# Side-chain swaps in a minibinder for a bacterial FMN reductase-like protein

The target, a bacterial NADPH-dependent FMN reductase-like domain-containing protein: MKQKIKILAVIGSASPHSSNLSLVKRLQQLNDEWELSIWEDLSVLPHFDPEQAAGDSPASVLQIRKAVANADGIIISTPEYIFSIPARLKNMLEWCVATTVFEQKPSGIITASASGAKGHSELQLIMQTLGARFTQETCLLIRGVKGKISEDGIIKDPALEEDLQKFSRALQSLIVPAAGTP

The starting design, a helical minibinder of 74 residues: SGEEEERREMRFKAIVEIKYLLIEAITSDYNEEQRAEVKKFHSRFLSLRADPDASLEEFESLIEELKIFLEKNQ

In silico complex, binder last:
């Protein structure tokens, strides 16, 4: 009996039906071993408060921390807003600093935007600081993403399709390494 | 022992504080020289975190240096 790998995908975009969501939905189709849950609306999290983070955290914060903790792997799929990750994504990550939920957690990072290089670099440093496990192969920067996805969310760029397949395999290997891998 | 638990709690709290300080530094709008300094602090943190013999005092020293850096570069 083969049990599915639990993946939590966190969407950083403030827009519904974003390209970032379309990418995650394609990844779900690519890997039938994944049970993928999507957290689409980070606005339900209150603004980070360090006193509450150290003590009695809000219910929505406890819910997303629990979702991260229970996942076998994490995918963050986000645009770049004003040279950085979106404020709501940064807020979620700040709520997780006083926890171990990302420690050694296999993670994939997708930055998909018109540009995205600065946000992509900063997110990697943030996730590394939180203790997440990722490799170059589980980090994907997609420039000009809207030109690569159709209006109905279908990937129309063959290079992007290949990159998503490589990303999917790399994250799978990070979660379930081959025998004898340290 | 209760002393070992106290040191583990103090170490965890120090690690949490360093994470907050580093994320503040990483996300600040700094120039290349300031970003290079942040990378040095970050590398030092990762080394201490990976070292099971790292002392509480080493974590506390990093906290102090990060606070000074952040204050200087406001």
């Amino acid at each position: 009996m083969k049990q599915k790998i639990k993946i939590l995908a966190v969407i950083g975009s403030a827009s519904p039906h974003s390209s970032n969501l379309s990418l995650v939905k394609r990844l779900q189709q690519l890997n039938d071993e994944w049970e993928l849950s999507i957290w689409e609306d980070l606005s339900v999290l209150p603004h980070f408060d360090p006193e509450q983070a150290a003590g009695d955290s809000p219910a929505s914060v406890l819910q997303i921390r629990k979702a991260v903790a229970n996942a076998d792997g994490i995918i963050i799929s986000t645009p770049e807003y004003i040279f950085s990750i979106p404020a709501r994504l940064k807020n979620m990550l700040e709520w997780c600093v006083a926890t171990t939920v990302f420690e050694q957690k296999p993670s994939g990072i997708i930055t998909a935007s018109a540009s995205g290089a600065k946000g992509h670099s900063e997110l990697q440093l943030i996730m590394q600081t939180l203790g997440a496990r990722f490799t170059q192969e589980t980090c994907l920067l997609i420039r000009g993403v809207k030109g690569k996805i159709s209006e109905d969310g279908i990937i129309k760029d063959p290079a992007l399709e290949e990159d998503l397949q490589k990303f999917s395999r790399a994250l799978q290997s990070l979660i379930v390494p081959a025998a004898g891998t340290p | 022992s209760g002393e070992e638990e106290e040191r583990r709690e103090m170490r965890f709290k120090a690690i949490v504080e360093i994470k907050y300080l580093l994320i503040e530094a990483i996300t600040s709008d700094y120039n290349e020289e300031q970003r290079a300094e942040v990378k040095k602090f970050h590398s030092r943190f990762l080394s201490l975190r990976a070292d099971p013999d790292a002392s509480l005092e080493e974590f506390e020293s990093l906290i102090e240096e990060l606070k000074i850096f952040l204050e200087k570069n406001q």

The site on the target is largely helical. It offers nonpolar side chains (F48, V97, A98, L125, I126), polar ones (Q128, T129) and charges (K90, E103, K118, E122). The binder meets it with its first and second helices.

All structures and effects described here come from a prediction model, so real binding may differ. Each variant is made from the running best, initially the starting design, and compared with it.

## 1. F12S and Y20W

On the binder's first helix, F12 grazes target A98 and T100, while Y20 rests against target F48 and V97. What happens when F12S and Y20W are made together?

Result: The pair is predicted to weaken binding, and the model cannot place the binder with confidence. Serine removes nonpolar surface and tryptophan adds bulk, but this variant cannot separate their effects.

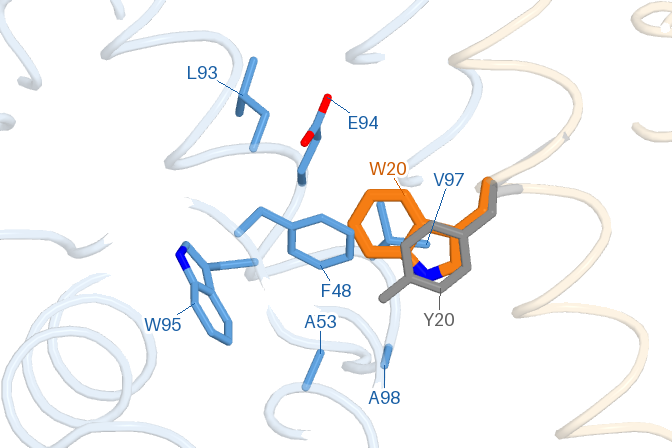
Y20W near target F48, V97 and A98, laid onto the earlier pose, with the old side chain gray, the new one orange and target residues blue. Throughout, dashed lines are the polar contacts of just the one model drawn; the text counts only contacts that most of the models share.

## 2. R49Q

Binder R49, on the second helix, forms a salt bridge with target E103 and a hydrogen bond to the backbone of target T129. How does neutral, polar glutamine fare in R49Q?

Result: Predicted binding weakens sharply, and no reliable pose emerges. Glutamine can donate hydrogen bonds but has no charge to pair with the glutamate, which is the likely cost.

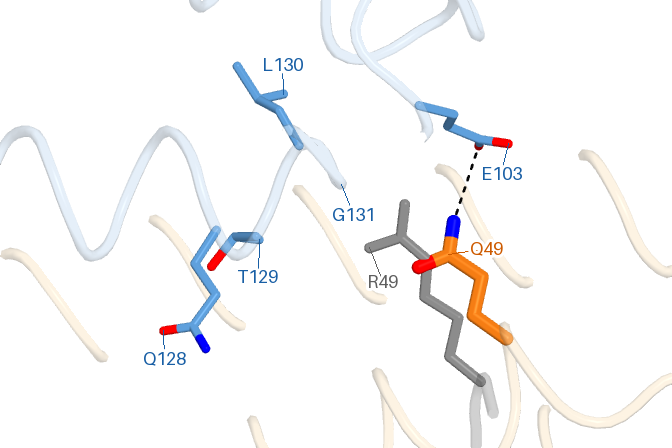
R49Q with target E103, Q128 and T129.

## 3. T27Y and R35Y

Binder T27, on the first helix, lies against target K90 and I126. Binder R35, on the second, sits near the like charge of target K118. What do T27Y and R35Y do?

Result: Together they are predicted to weaken binding greatly, leaving the pose uncertain. Any relief of charge repulsion may be outweighed by a large ring crowding the space of a small threonine, though neither swap is tested alone.

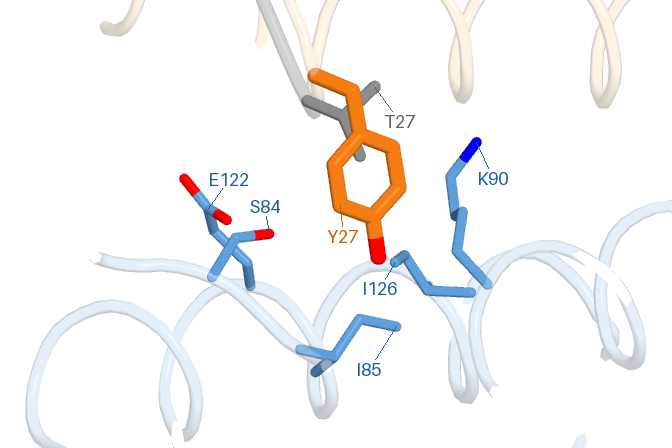
T27Y near target K90, E122 and I126, laid onto the earlier pose.

## 4. I23Q

Midway along the binder's first helix, I23 nestles against target I126 and T129. What follows from I23Q?

Result: This swap is predicted to weaken binding severely, and the binder finds no dependable placement. A polar amide probably suits this nonpolar contact poorly, since burial would cost it its hydrogen bonds to water.

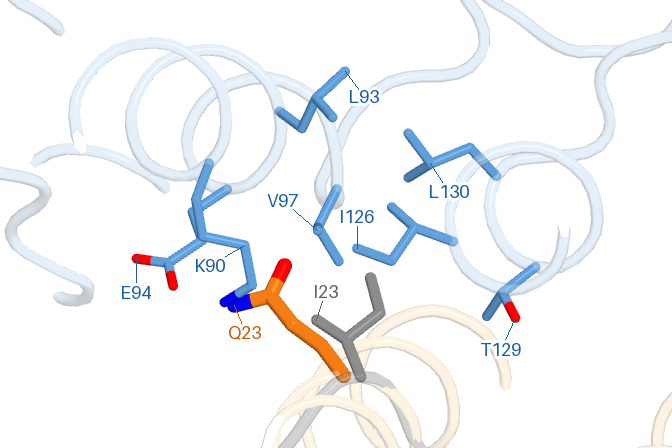
I23Q among target V97, I126, T129 and L130, laid onto the earlier pose.

## 5. Y20W

Binder Y20 lays its ring against target F48 and V97. What does Y20W do by itself?

Result: Binding is again predicted to weaken, with no trustworthy pose. The larger indole may fit this patch less well than tyrosine. Y20W alone is enough to produce a loss like that of variant 1, where the role of F12S remains unclear.

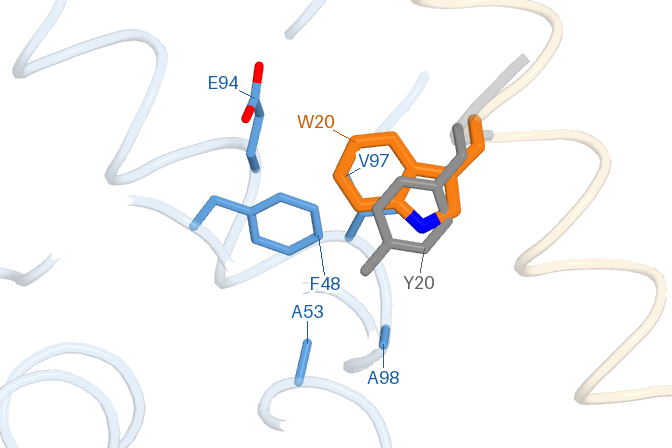
Y20W with target F48, V97 and A98.

## 6. R49M

Binder R49 reaches target E103 and the backbone of target T129. How does R49M, with a long, flexible, uncharged side chain, compare?

Result: The variant is predicted to weaken binding by a wide margin, and its position on the target is unresolved. Methionine keeps much of arginine's reach, so the missing positive charge is the more likely explanation.

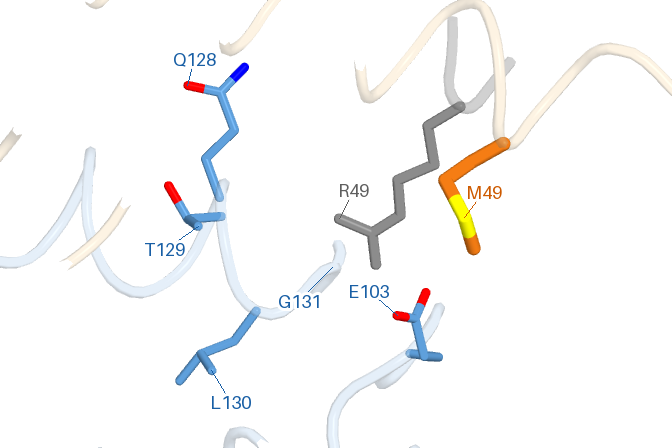
R49M with target E103, T129 and L130.

## 7. K19H and R49S

Binder K19, on the first helix, lies along target V97 and T129. Like binder R49, it makes a salt bridge to target E103. What is the effect of K19H with R49S?

Result: The model predicts much weaker binding and settles on no convincing pose. Both new residues are shorter, and histidine is mostly neutral at physiological pH, so the target glutamate probably loses its partners. The share of each swap is unknown.

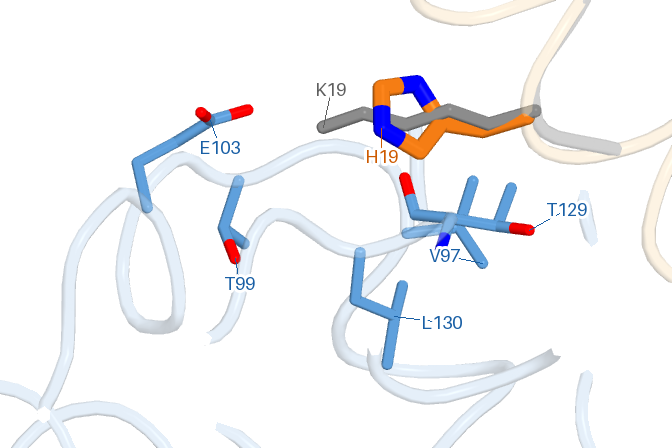
K19H near target V97, E103 and T129, laid onto the earlier pose.

## 8. R49K

Binder R49 uses its guanidinium group to engage target E103 and the backbone of target T129. What changes when R49K puts an amine there?

Result: R49K is predicted to strengthen binding greatly and becomes the running best. K49 keeps the salt bridge and gives up the backbone hydrogen bond. Elsewhere, binder I26 gains contact with target E122 and I126, and binder T27 forms a hydrogen bond to target K90. Binder I23 loses touch with target T129, and binder T27 with target I126.

The charge thus appears to matter more than the backbone bond. Lysine may let the first helix settle differently, although the contacts do not fully explain so large a gain.

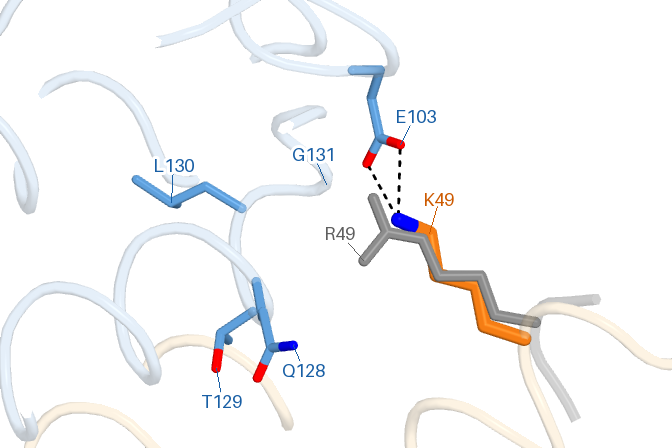
R49K with target E103, T129 and G131.

## 9. K39F

In the running best, which now carries R49K, K39 on the binder's second helix leans on target L125. How does the aromatic swap K39F fare?

Result: Predicted binding becomes far weaker. F39 makes no lasting contact with the target. Binder I26 also loses target E122 and I126, and the hydrogen bond from binder T27 to target K90 disappears. Lysine's flexible stem may lie against the leucine in a way that a rigid ring cannot.

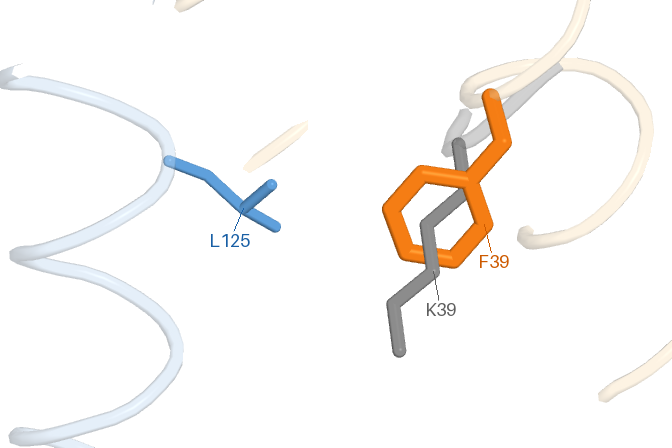
K39F with target L125.

## 10. D29N and E60R

Binder D29 sits in a loop and binder E60 on the third helix, and neither touches the target consistently. What comes of D29N with E60R?

Result: Predicted binding is essentially unchanged, and the running best stays as it is. Neither new residue engages the target, which probably explains why the shift toward positive charge matters so little.

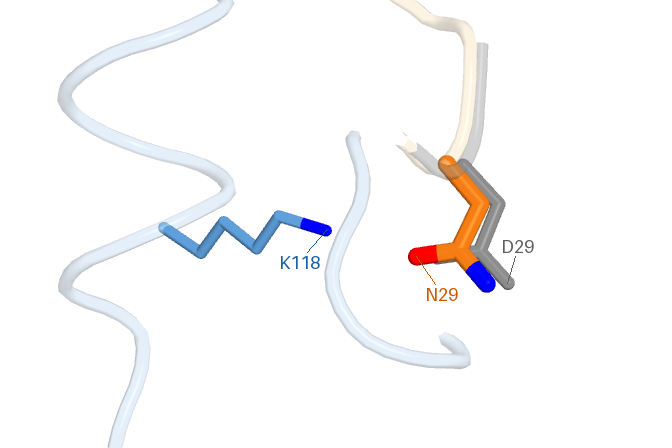
D29N with target K118.

## 11. I26N

Binder I26, late in the first helix, fits against target E122, L125 and I126. What does I26N do?

Result: Asparagine is predicted to weaken binding markedly, and the model loses confidence in the pose. A short polar side chain probably cannot cover the target's leucine and isoleucine as well, and asparagine is also a poor helix former.

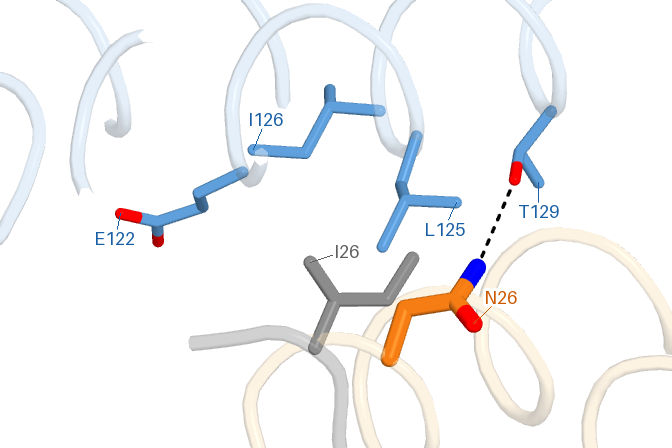
I26N with target E122, L125 and I126.

## 12. K19D

Binder K19 runs past target V97 and T129 and pairs with target E103. What happens when K19D reverses its charge?

Result: The reversal is predicted to weaken binding drastically, with no well-defined pose. Aspartate lacks lysine's long nonpolar stem and brings a negative charge toward the glutamate, so both the packing and the salt bridge are probably lost.

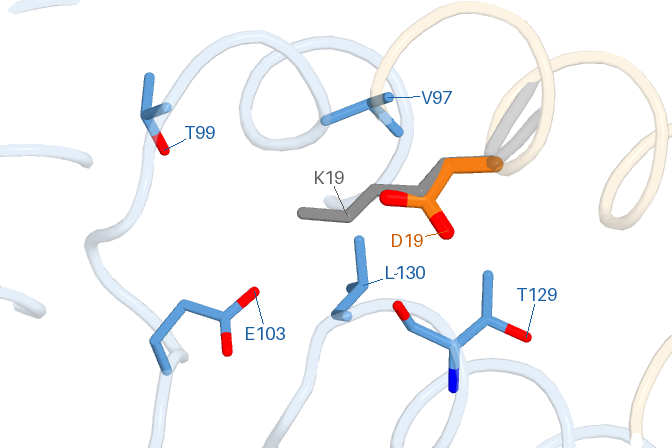
K19D near target V97, E103 and T129, laid onto the earlier pose.

## 13. K49D

Binder K49 holds a salt bridge to target E103. How does the design respond to K49D?

Result: Here too, predicted binding weakens steeply and the placement is uncertain. An acid likely turns attraction into repulsion. Together with glutamine and methionine, this points to a need for positive charge at binder position 49.

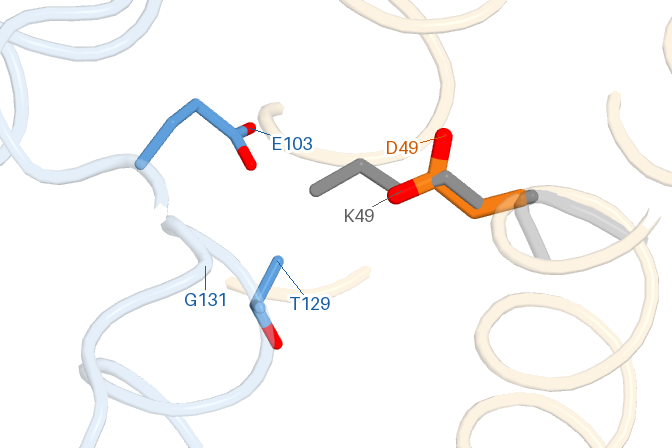
K49D near target E103, T129 and G131, laid onto the earlier pose.

## 14. I23T and K49F

Binder I23 touches target I126, and binder K49 pairs with target E103. What do I23T and K49F do in combination?

Result: They are predicted to weaken binding substantially, and the binder adopts a different pose. T23 only brushes target A98, while F49 rests on target T100. Giving up both a nonpolar contact and a salt bridge may unseat the binder, but the loss cannot be assigned to either swap.

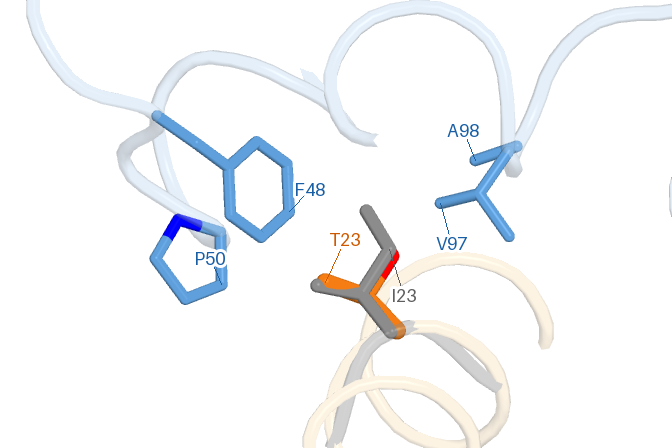
I23T near target F48, V97 and A98, with the old binder laid onto the new pose.

## 15. V16E and L46I

Binder V16, on the first helix, sits against target A98. Binder L46, on the second, just reaches target Q128. What is the effect of V16E with L46I?

Result: The prediction is for considerably weaker binding. E16 still meets target A98, and I46 rests more fully on target Q128. Target I126 trades its contact with binder I26 for one with binder T27. These small changes do not explain the loss well. A charge against a nonpolar alanine could be costly, as could a beta-branched residue in the second helix.

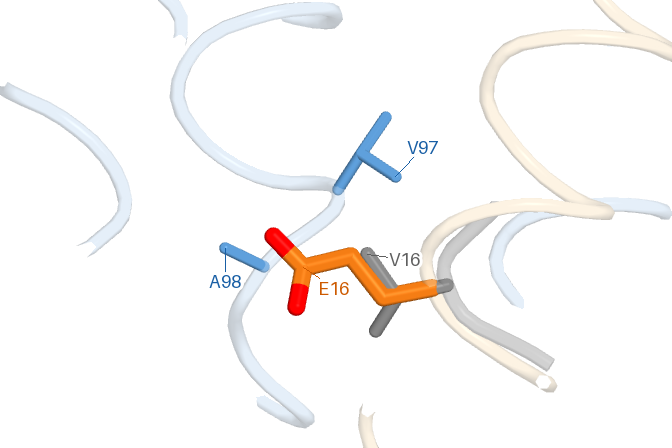
V16E with target V97 and A98.

## 16. R35K and H42L

On the binder's second helix, R35 skims target K118. Binder H42 lies against target L125 and Q128, with hydrogen bonds to target T129 and the backbone of target L125. How do R35K and H42L fare?

Result: This pair is predicted to strengthen binding, and the variant becomes the running best, retaining R49K. K35 still only skims target K118. L42 gives up the hydrogen bonds and fits against target L125, Q128 and T129. Binder K19 gains hydrogen bonds to the backbone of target V97 and T99, and binder I23 regains target T129.

A nonpolar fit at position 42 may be worth more than histidine's hydrogen bonds, though neither swap can be credited on its own.

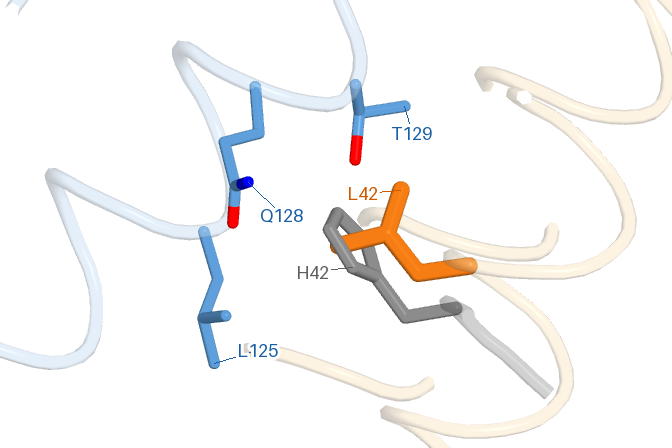
H42L with target L125, Q128 and T129.

## 17. L22K and L46K

Binder L22, on the first helix, rests on target T129, while binder L46 has only a glancing contact with target Q128. What follows from L22K and L46K?

Result: The two lysines are predicted to weaken binding heavily, and no credible pose is found. They may bring charge into places without an acidic partner, or disturb the packing between the binder's own helices. Either swap could be responsible.

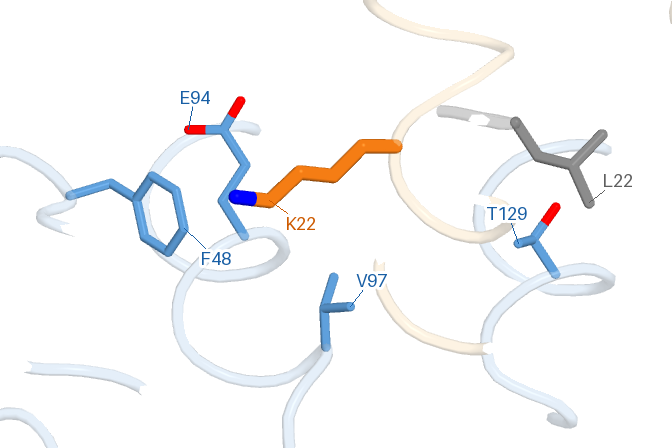
L22K near target V97 and T129, laid onto the earlier pose.

## The final design

The overall best is variant 16, which carries R35K, H42L and R49K. It is predicted to bind far more strongly than the starting design, and the model is confident about its interface.

Its sequence: SGEEEERREMRFKAIVEIKYLLIEAITSDYNEEQKAEVKKFLSRFLSLKADPDASLEEFESLIEELKIFLEKNQ

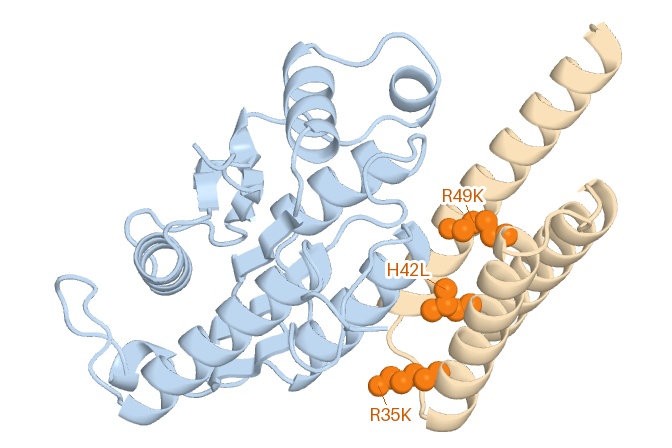
The whole final complex, with the target pale blue, the binder pale orange and the side chains that differ from the start as orange spheres.

## What does this target want from a binder?

The predictions favor positive charges at binder positions 19 and 49, both paired with target E103. Lysine does best among the residues tried. At 19 it also lies along target V97 and T129 and bonds to the target backbone, and at 49 it is preferred to arginine.

They also favor aliphatic side chains over target L125, I126 and T129. Isoleucine at binder positions 23 and 26 has the clearest support, while the leucines at 22 and 42 are tested only in paired swaps. Around these, binder Y20 covers target F48 and V97, binder V16 meets target A98, binder T27 bonds to target K90, and binder K39 leans on target L125.

The models argue against neutral or acidic residues facing target E103, polar amides at binder positions 23 and 26, tryptophan at 20 and phenylalanine at 39. Changing binder positions 29 and 60 together, outside the interface, makes little predicted difference.